User: The target is a DUF2203 domain-containing protein from unclassified Elusimicrobiota, possibly just one domain of it.

Target sequence: MKFFSIKEAESLIPEFEEVFAGALKIRDQAESKAARLRDLEEGGKSDLPAVTIERSQLQFLVNAVNEWLDKVRALGGVPRGIDPAIVDIPGRLGGREVYLCWRRGEKKIGHYHGPNEECETRKPLPKEK

Starting binder: SRRTLERQMRQYERQNKIEDKFIDQLIDKLENGVEVDGEDEEMLRSMGLDKVVSQLKSMSKEELIKVLKLLEESEETFKKEFLQ

Backbone model:
């Protein structure tokens, strides 16, 4: 596992933005398919051909989203969500292992949390000047 | 970027050709009187076709063949349109 400085992690932000832009488009399509699938299954007797087609297409889209998220992992990040889009990035503060936390739309790395903490409990980075 | 998305979709297209070949082979098996076996069932589940597997006992061979052919035609159209 690579540990990133704040500057190294910030250099990844444009690539994270690109990944989530692609992944979110596909996720929207997958949600539409999932909604259609629920409707088909709730409409009384199952229409097996229609259910089969929708499930197969949904699986294809889910796989496509996961392949996009794998690009975050290849860059050294840990995707924690897609809506909201969140990436944890291994780092160190004062010699302690932390996750630097980035949420889509943030222009800098401004938050962190401990390795056993959830992204929702993230704290602002200490400011130094 | 659009280029990264296109490469990703090309990778899924290659995998789906493998799955399409399996579906063709399964149709051929059924048309020649060969029954679905446990390996076929595992492949169907890996393709997200759990509903088909759950109904194998209640379907005639002709019904199953029709479902698989319709899936094949619909998936070809979907992937073609999706990859544009």
């Amino acid at each position: 596992m690579k540990f990133f400085s704040i500057k190294e992690a910030e250099s990844l932000i444009p690539e994270f933005e690109e990944v989530f832009a692609g992944a979110l488009k596909i996720r929207d399509q997958a949600e539409s398919k999932a909604a259609r699938l629920r409707d088909l299954e709730e409409g009384g007797k199952s229409d097996l051909p229609a259910v089969t087609i929708e499930r197969s297409q949904l699986q294809f889209l889910v796989n496509a989203v996961n392949e996009w998220l794998d690009k975050v992992r290849a860059l050294g990040g840990v995707p924690r969500g897609i809506d909201p889009a969140i990436v944890d990035i291994p780092g160190r503060l004062g010699g302690r292992e932390v996750y630097l936390c980035w949420r889509r739309g943030e222009k800098k790395i401004g938050h962190y949390h401990g390795p056993n903490e959830e992204c929702e409990t993230r704290k602002p980075l200490p400011k130094e000047k | 970027s659009r280029r990264t998305l296109e490469r990703q979709m090309r990778q899924y297209e290659r995998q789906n050709k493998i799955e399409d070949k399996f579906i063709d082979q399964l149709i051929d098996k059924l048309e020649n009187g060969v029954e679905v076996d446990g390996e076929d069932e595992e492949m169907l589940r890996s393709m997200g076709l759990d509903k088909v597997v759950s109904q194998l006992k209640s379907m005639s061979k002709e019904e199953l063949i029709k479902v698989l052919k319709l899936l094949e035609e619909s998936e070809e159209t979907f992937k073609k349109e999706f990859l544009q």

Model: All structures and binding changes here are computational predictions, not measurements.

User: What does p.Leu5Met + p.Tyr12Arg + p.Gly48Ser do to the starting template?

Model: In the binder's first helix, Leu5 rests on target Trp68, while Tyr12 lies against target Phe60, Asn63, Ala64 and Glu67 and hydrogen-bonds to the backbone of Asn63 and Ala64. The binder's loop residue Gly48 makes a backbone hydrogen bond to target Arg55. Predicted binding is greatly reduced, and no reliable pose emerges. Losing the aromatic ring may matter, but the edits cannot be separated.

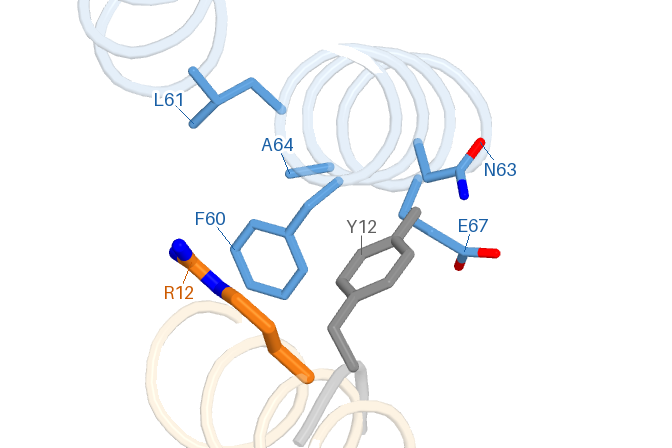
p.Tyr12Arg overlaid on the template pose near target Phe60, Ala64 and Glu67, with the old side chain gray, the new one orange and target residues blue. Here and below, any dashes link polar atoms that lie close in one sampled model; the discussion ignores those that don't recur across predictions.

User: How about p.Tyr12Phe + p.Val67Met + p.Phe82His?

Model: Tyr12 gives up its hydroxyl. In the binder's fourth helix, Val67 touches target Leu48 and Thr52, and Phe82 meets target Ile26, Gln29, Phe60 and Leu61. Predicted binding is sharply reduced, leaving the placement uncertain. Histidine may be too polar for that largely greasy patch, though any of the edits could contribute.

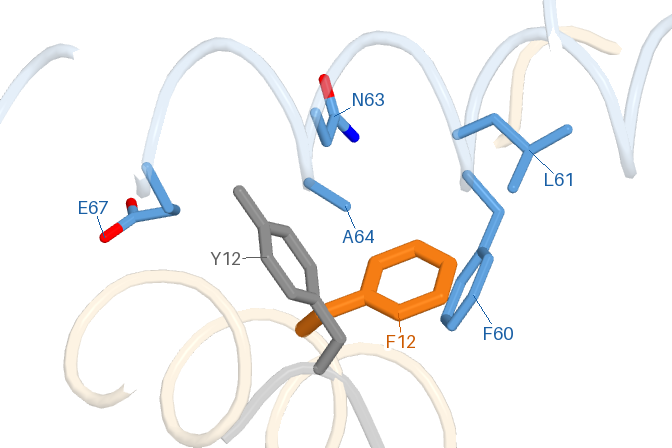
p.Tyr12Phe overlaid on the template pose beside target Phe60, Asn63 and Ala64.

User: And p.Tyr12Trp + p.Asp50Ser + p.Phe78Tyr?

Model: Besides Tyr12, this changes Asp50 in the binder's third helix, which grazes target Arg55, and Phe78 in the fourth, which sits against target Gln57, Phe60 and Leu61. The design has much reduced predicted binding and no dependable pose. Both aromatic side chains grow, so crowding around target Phe60 is one possible cause.

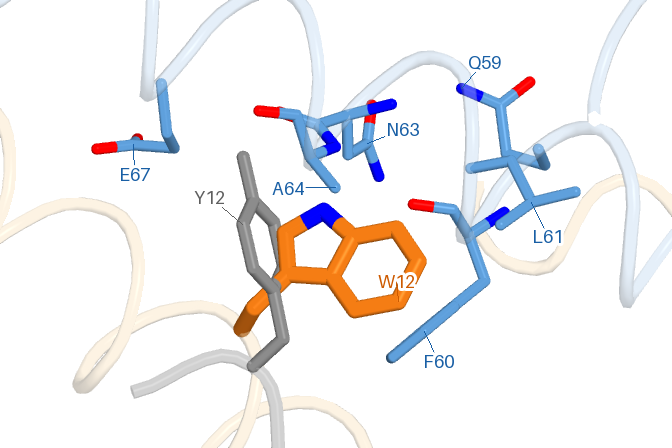
p.Tyr12Trp overlaid on the template pose near target Gln59, Phe60 and Ala64.

User: What happens with p.Lys51Arg + p.Lys79Asn + p.Phe82Gly?

Model: Binder Lys51, in the third helix, leans on target Leu48 and Val51. Lys79 only brushes target Phe60, whereas Phe82 rests against it. Predicted binding is heavily reduced, and the complex is unresolved. Glycine removes a hydrophobic side chain and tends to loosen helices, making it a suspect, though it is not tested alone.

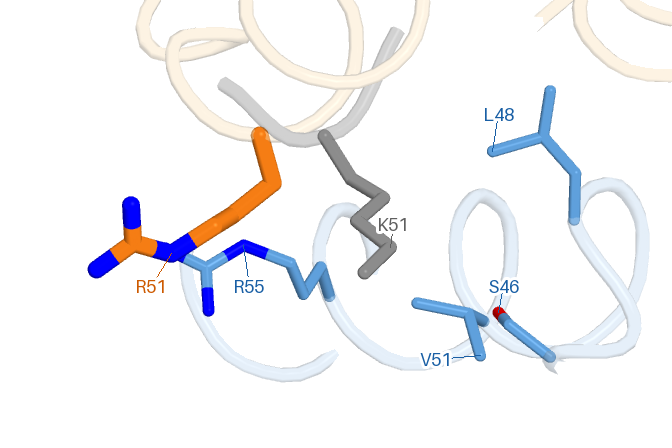
p.Lys51Arg overlaid on the template pose near target Leu48, Val51 and Arg55.

User: What of p.Met9Leu + p.Tyr12Leu + p.Glu75Tyr?

Model: Binder Met9 lightly touches target Ile26 and Ala64, Tyr12 lies across the target helix carrying Phe60, and Glu75 in the fourth helix hydrogen-bonds to target Ser56. Together the edits leave predicted binding greatly reduced, with no trustworthy pose. Leucine cannot make tyrosine's hydrogen bonds, and the carboxylate at 75 is gone too, so lost polar contacts may be involved.

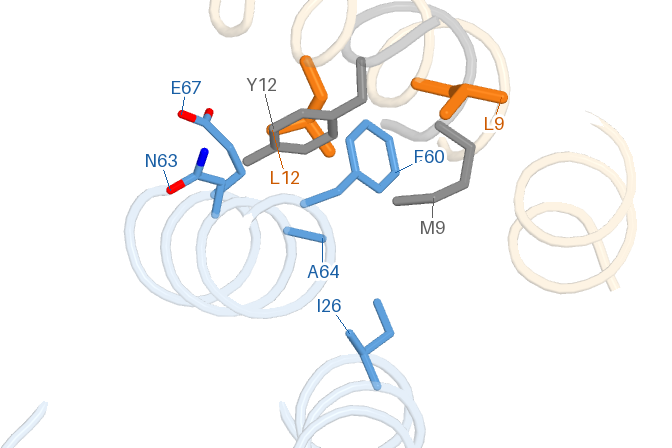
p.Tyr12Leu and p.Met9Leu near target Ile26, Phe60 and Ala64.

User: What does p.Phe82Val do alone?

Model: The binder's Phe82 ring spans target Ile26, Gln29, Phe60 and Leu61. Predicted binding is essentially unchanged, and the template stays. Valine keeps Phe60 and Leu61 but no longer reaches Ile26 or Gln29. Some first-helix contacts also go, including the hydrogen bond from binder Tyr12 to target Asn63. A smaller hydrophobic side chain apparently suffices here.

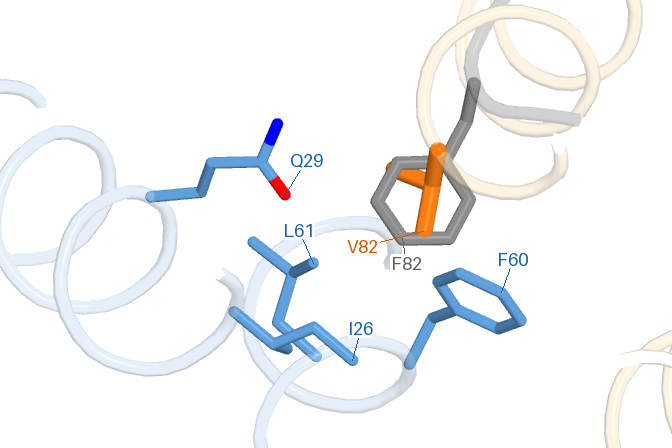
p.Phe82Val among target Ile26, Gln29, Phe60 and Leu61.

User: And p.Glu75Ser?

Model: Binder Glu75 hydrogen-bonds to target Ser56. With serine, predicted binding is steeply reduced and the binder cannot be placed reliably. Serine can form hydrogen bonds but is probably too short to make this one, and it supports a helix less well than glutamate.

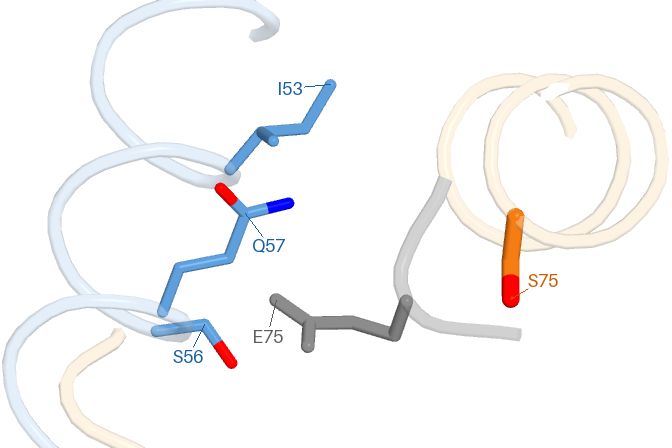
p.Glu75Ser overlaid on the template pose near target Ile53, Ser56 and Gln57.

User: What about p.Arg7Glu?

Model: Arg7, in the binder's first helix, has no lasting contact with the target. Predicted binding is reduced, and the pose becomes uncertain. The template's contacts do not explain this, although target Glu67 is nearby and might repel the new negative charge.

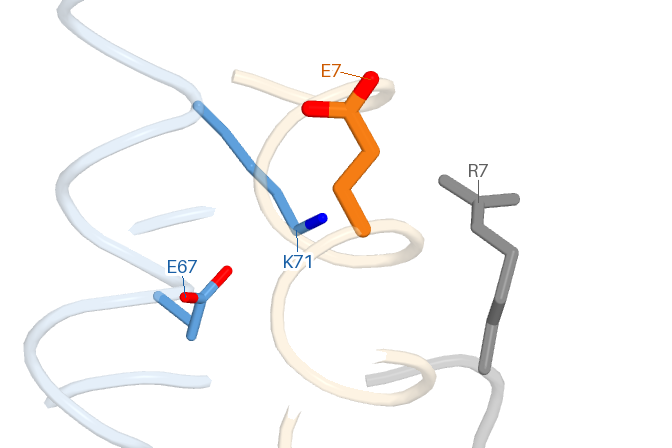
p.Arg7Glu overlaid on the template pose near target Glu67 and Lys71.

User: How does p.Tyr12Phe fare by itself?

Model: Binder Tyr12 combines ring packing with hydrogen bonds to the backbone of target Asn63 and Ala64. Removing its hydroxyl gives reduced predicted binding and no settled pose. In this template the ring alone seems insufficient, perhaps because the hydroxyl helps position the first helix.

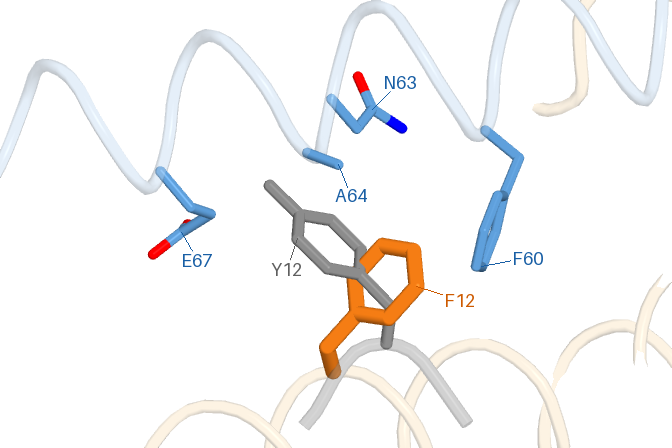
p.Tyr12Phe overlaid on the template pose beside target Phe60, Asn63, Ala64 and Glu67.

User: What comes of p.Leu5Lys + p.Gln11Lys + p.Glu75Ala?

Model: Binder Leu5 touches target Trp68, Gln11 skims target Glu67, and Glu75 bonds to target Ser56. Predicted binding is reduced, without a credible pose. A charge replaces a hydrophobic contact, and alanine cannot make the Ser56 bond. Either could matter, and the latter agrees with the serine result.

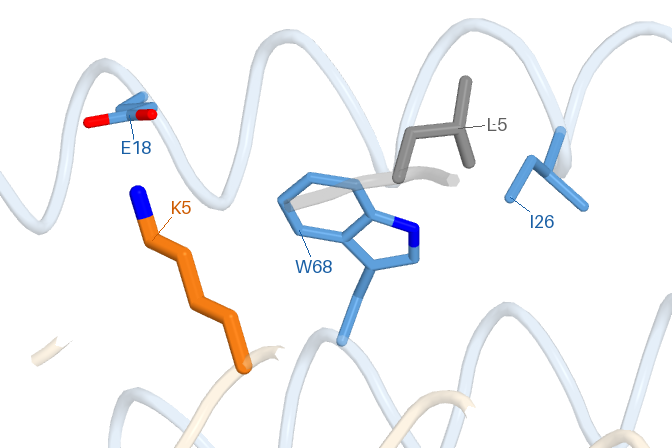
p.Leu5Lys overlaid on the template pose near target Glu18, Ile26 and Trp68.

User: And p.Thr4Met?

Model: Thr4, near the start of the binder's first helix, rests against target Trp68 and Lys71. Predicted binding is greatly improved, and this design becomes the template. Met4 keeps those partners and adds target Glu67 as the pose shifts. Binder Gln8 now lies against target Ala64, hydrogen-bonds to Trp68, and trades packing on Glu67 for a hydrogen bond, while Tyr12 loses its bonds to the target backbone. Methionine's long, flexible side chain probably fits better against the tryptophan ring and the neighboring carbon chains, letting the helix reseat.

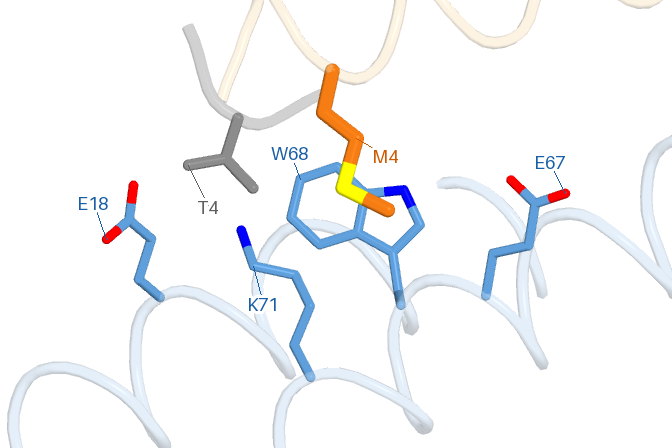
p.Thr4Met beside target Glu67, Trp68 and Lys71.

User: What does p.Gln55Asn do to this template?

Model: Gln55, in the binder's third helix, now hydrogen-bonds to the backbone of target Asp47 and touches target Pro49. Predicted binding is strongly reduced, and no reliable placement remains. Asparagine has the same amide on a shorter stem, so lost reach is a plausible cause, as is its poorer fit in helices.

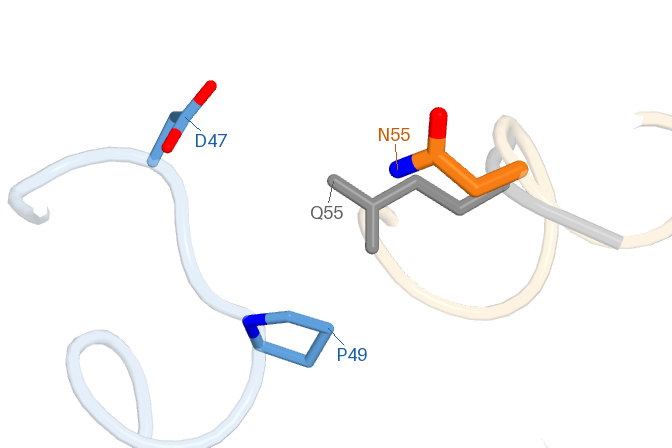
p.Gln55Asn overlaid on the template pose near target Asp47 and Pro49.

User: How about p.Gln8Tyr + p.Phe78Ser + p.Phe82Met?

Model: Binder Gln8 touches target Phe60 and Ala64 and hydrogen-bonds to Glu67, Trp68 and the Ala64 backbone. Binder Phe78 contacts target Lys33, Gln57, Phe60 and Leu61. Binder Phe82 contacts target Ile26, Phe60 and Leu61, with its backbone bonded to Lys25. The result is severely reduced predicted binding and an undetermined pose. Since valine is tolerated at 82 in the earlier template, disrupting Gln8's bonds or removing Phe78's ring seems the likelier cause, though neither is isolated.

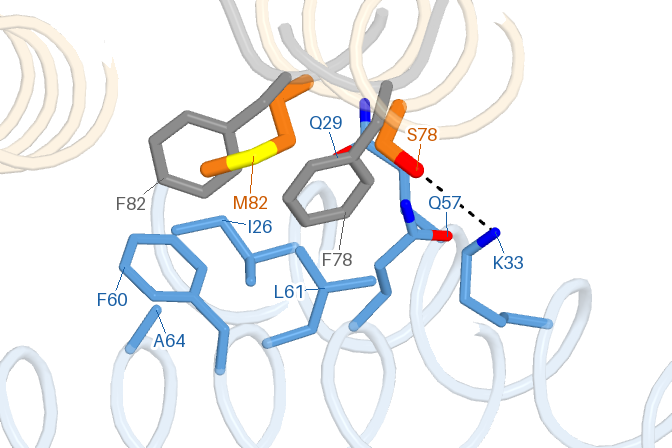
p.Phe82Met and p.Phe78Ser near target Ile26, Lys33, Gln57, Phe60 and Leu61.

User: What happens with p.Asp28Glu + p.Lys51Val + p.Leu71Lys?

Model: Asp28, in the binder's first helix, makes no persistent target contact. Binder Lys51 hydrogen-bonds to the backbone of target Ser46 but sits near the like charge of target Arg55. Binder Leu71, in the fourth helix, touches target Ala50 and Ile53. Predicted binding is improved, and all three edits carry forward into the template.

Glu28 still makes no steady contact, and binder Lys71 only skims target Ile53 and Ser56. Binder Val51 settles against target Leu48 and Thr52. Binder Val52 moves from target Pro49 to Thr52, Gln55 and Met59 gain target Leu48, and Glu75 loses target Ile53. Exchanging charge repulsion for hydrophobic packing at 51 could explain the gain, but no design tests that edit alone.

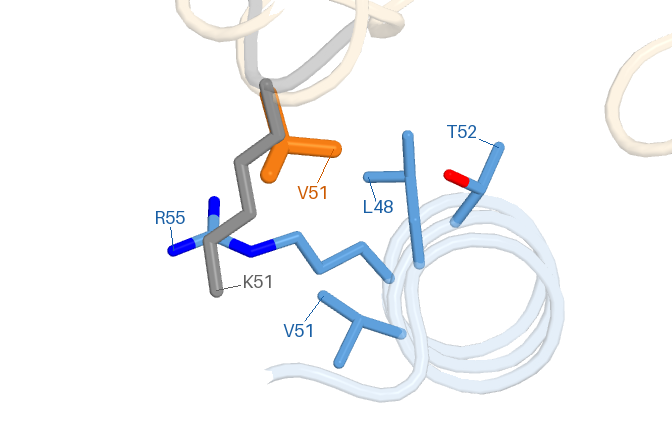
p.Lys51Val near target Leu48, Thr52 and Arg55, with the old binder overlaid on the new pose.

User: And p.Leu49Met?

Model: Leu49, in the binder's third helix, just grazes target Thr52. Predicted binding is about unchanged, so the edit is not kept. Met49 makes fuller contact with Thr52, and binder Val52 picks up target Leu48, but this extra packing seems to add little.

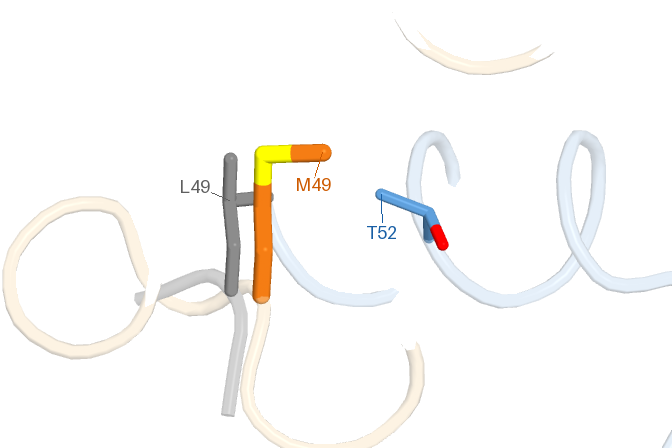
p.Leu49Met beside target Thr52.

User: What about p.Val34Gly?

Model: Val34 lies in a binder loop without steady target contact. Glycine leaves predicted binding effectively unchanged, and the template stands. Gly34 makes no regular contact either, so the position probably contributes little to the interface.

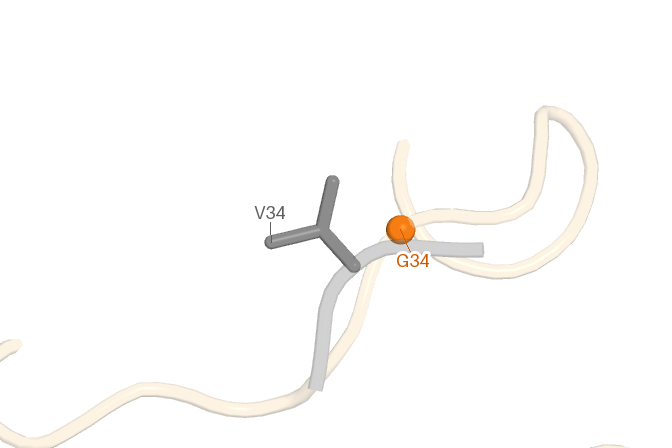
p.Val34Gly, with no target residue close enough to be drawn.

User: What does p.Phe82Trp do?

Model: Binder Phe82 sits against target Ile26, Phe60 and Leu61. With tryptophan, predicted binding is greatly reduced. Trp82 keeps those partners, and binder Leu49 gains target Thr52. However, binder Met9 loses target Phe60, Glu81 loses its salt bridge to target Lys33, and the Gln84 backbone loses its hydrogen bond to target Lys25. The larger ring may push its neighbors out of place.

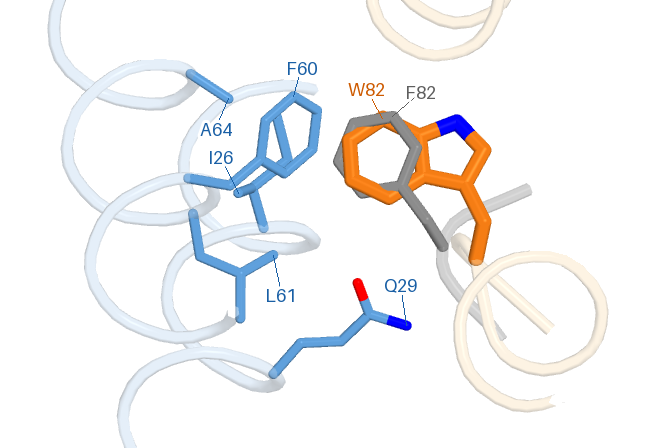
p.Phe82Trp among target Ile26, Gln29, Phe60, Leu61 and Ala64.

User: Which design is best overall, and what does this target want?

Model: The best carries p.Thr4Met + p.Asp28Glu + p.Lys51Val + p.Leu71Lys. Its predicted binding is greatly improved over the start, and its interface is modelled with confidence.

Final binder: SRRMLERQMRQYERQNKIEDKFIDQLIEKLENGVEVDGEDEEMLRSMGLDVVVSQLKSMSKEELIKVLKLKEESEETFKKEFLQ

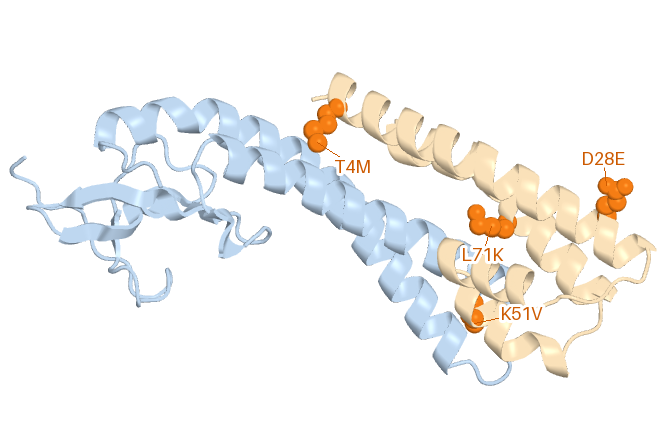
The final complex, with the target pale blue, the binder pale orange and side chains that differ from the start as orange spheres.

The predictions favor hydrophobic packing along the target's helices, edged by polar contacts. Around target Trp68, they favor methionine at binder position 4, the clearest single gain, alongside Leu5. Binder Gln8 supplies hydrogen bonds there, and Arg7 forms a salt bridge with target Glu67 in the final complex.

Target Phe60 is covered by binder Met9, Tyr12, Phe78 and Phe82. The predictions favor keeping tyrosine at 12 and phenylalanine at 78, though 78 is only changed in combination. Position 82 suits a hydrophobic residue no larger than phenylalanine, leaving binder Glu81 and Gln84 within reach of target Lys33 and Lys25.

Around target Leu48 and Thr52, the favored design uses valines at binder positions 51, 52 and 67, together with Gln55 and Met59. The predictions argue against shortening binder Gln55 or Glu75, making position 7 acidic, putting tryptophan at 82 and, more tentatively, placing a positive charge at 51 near target Arg55.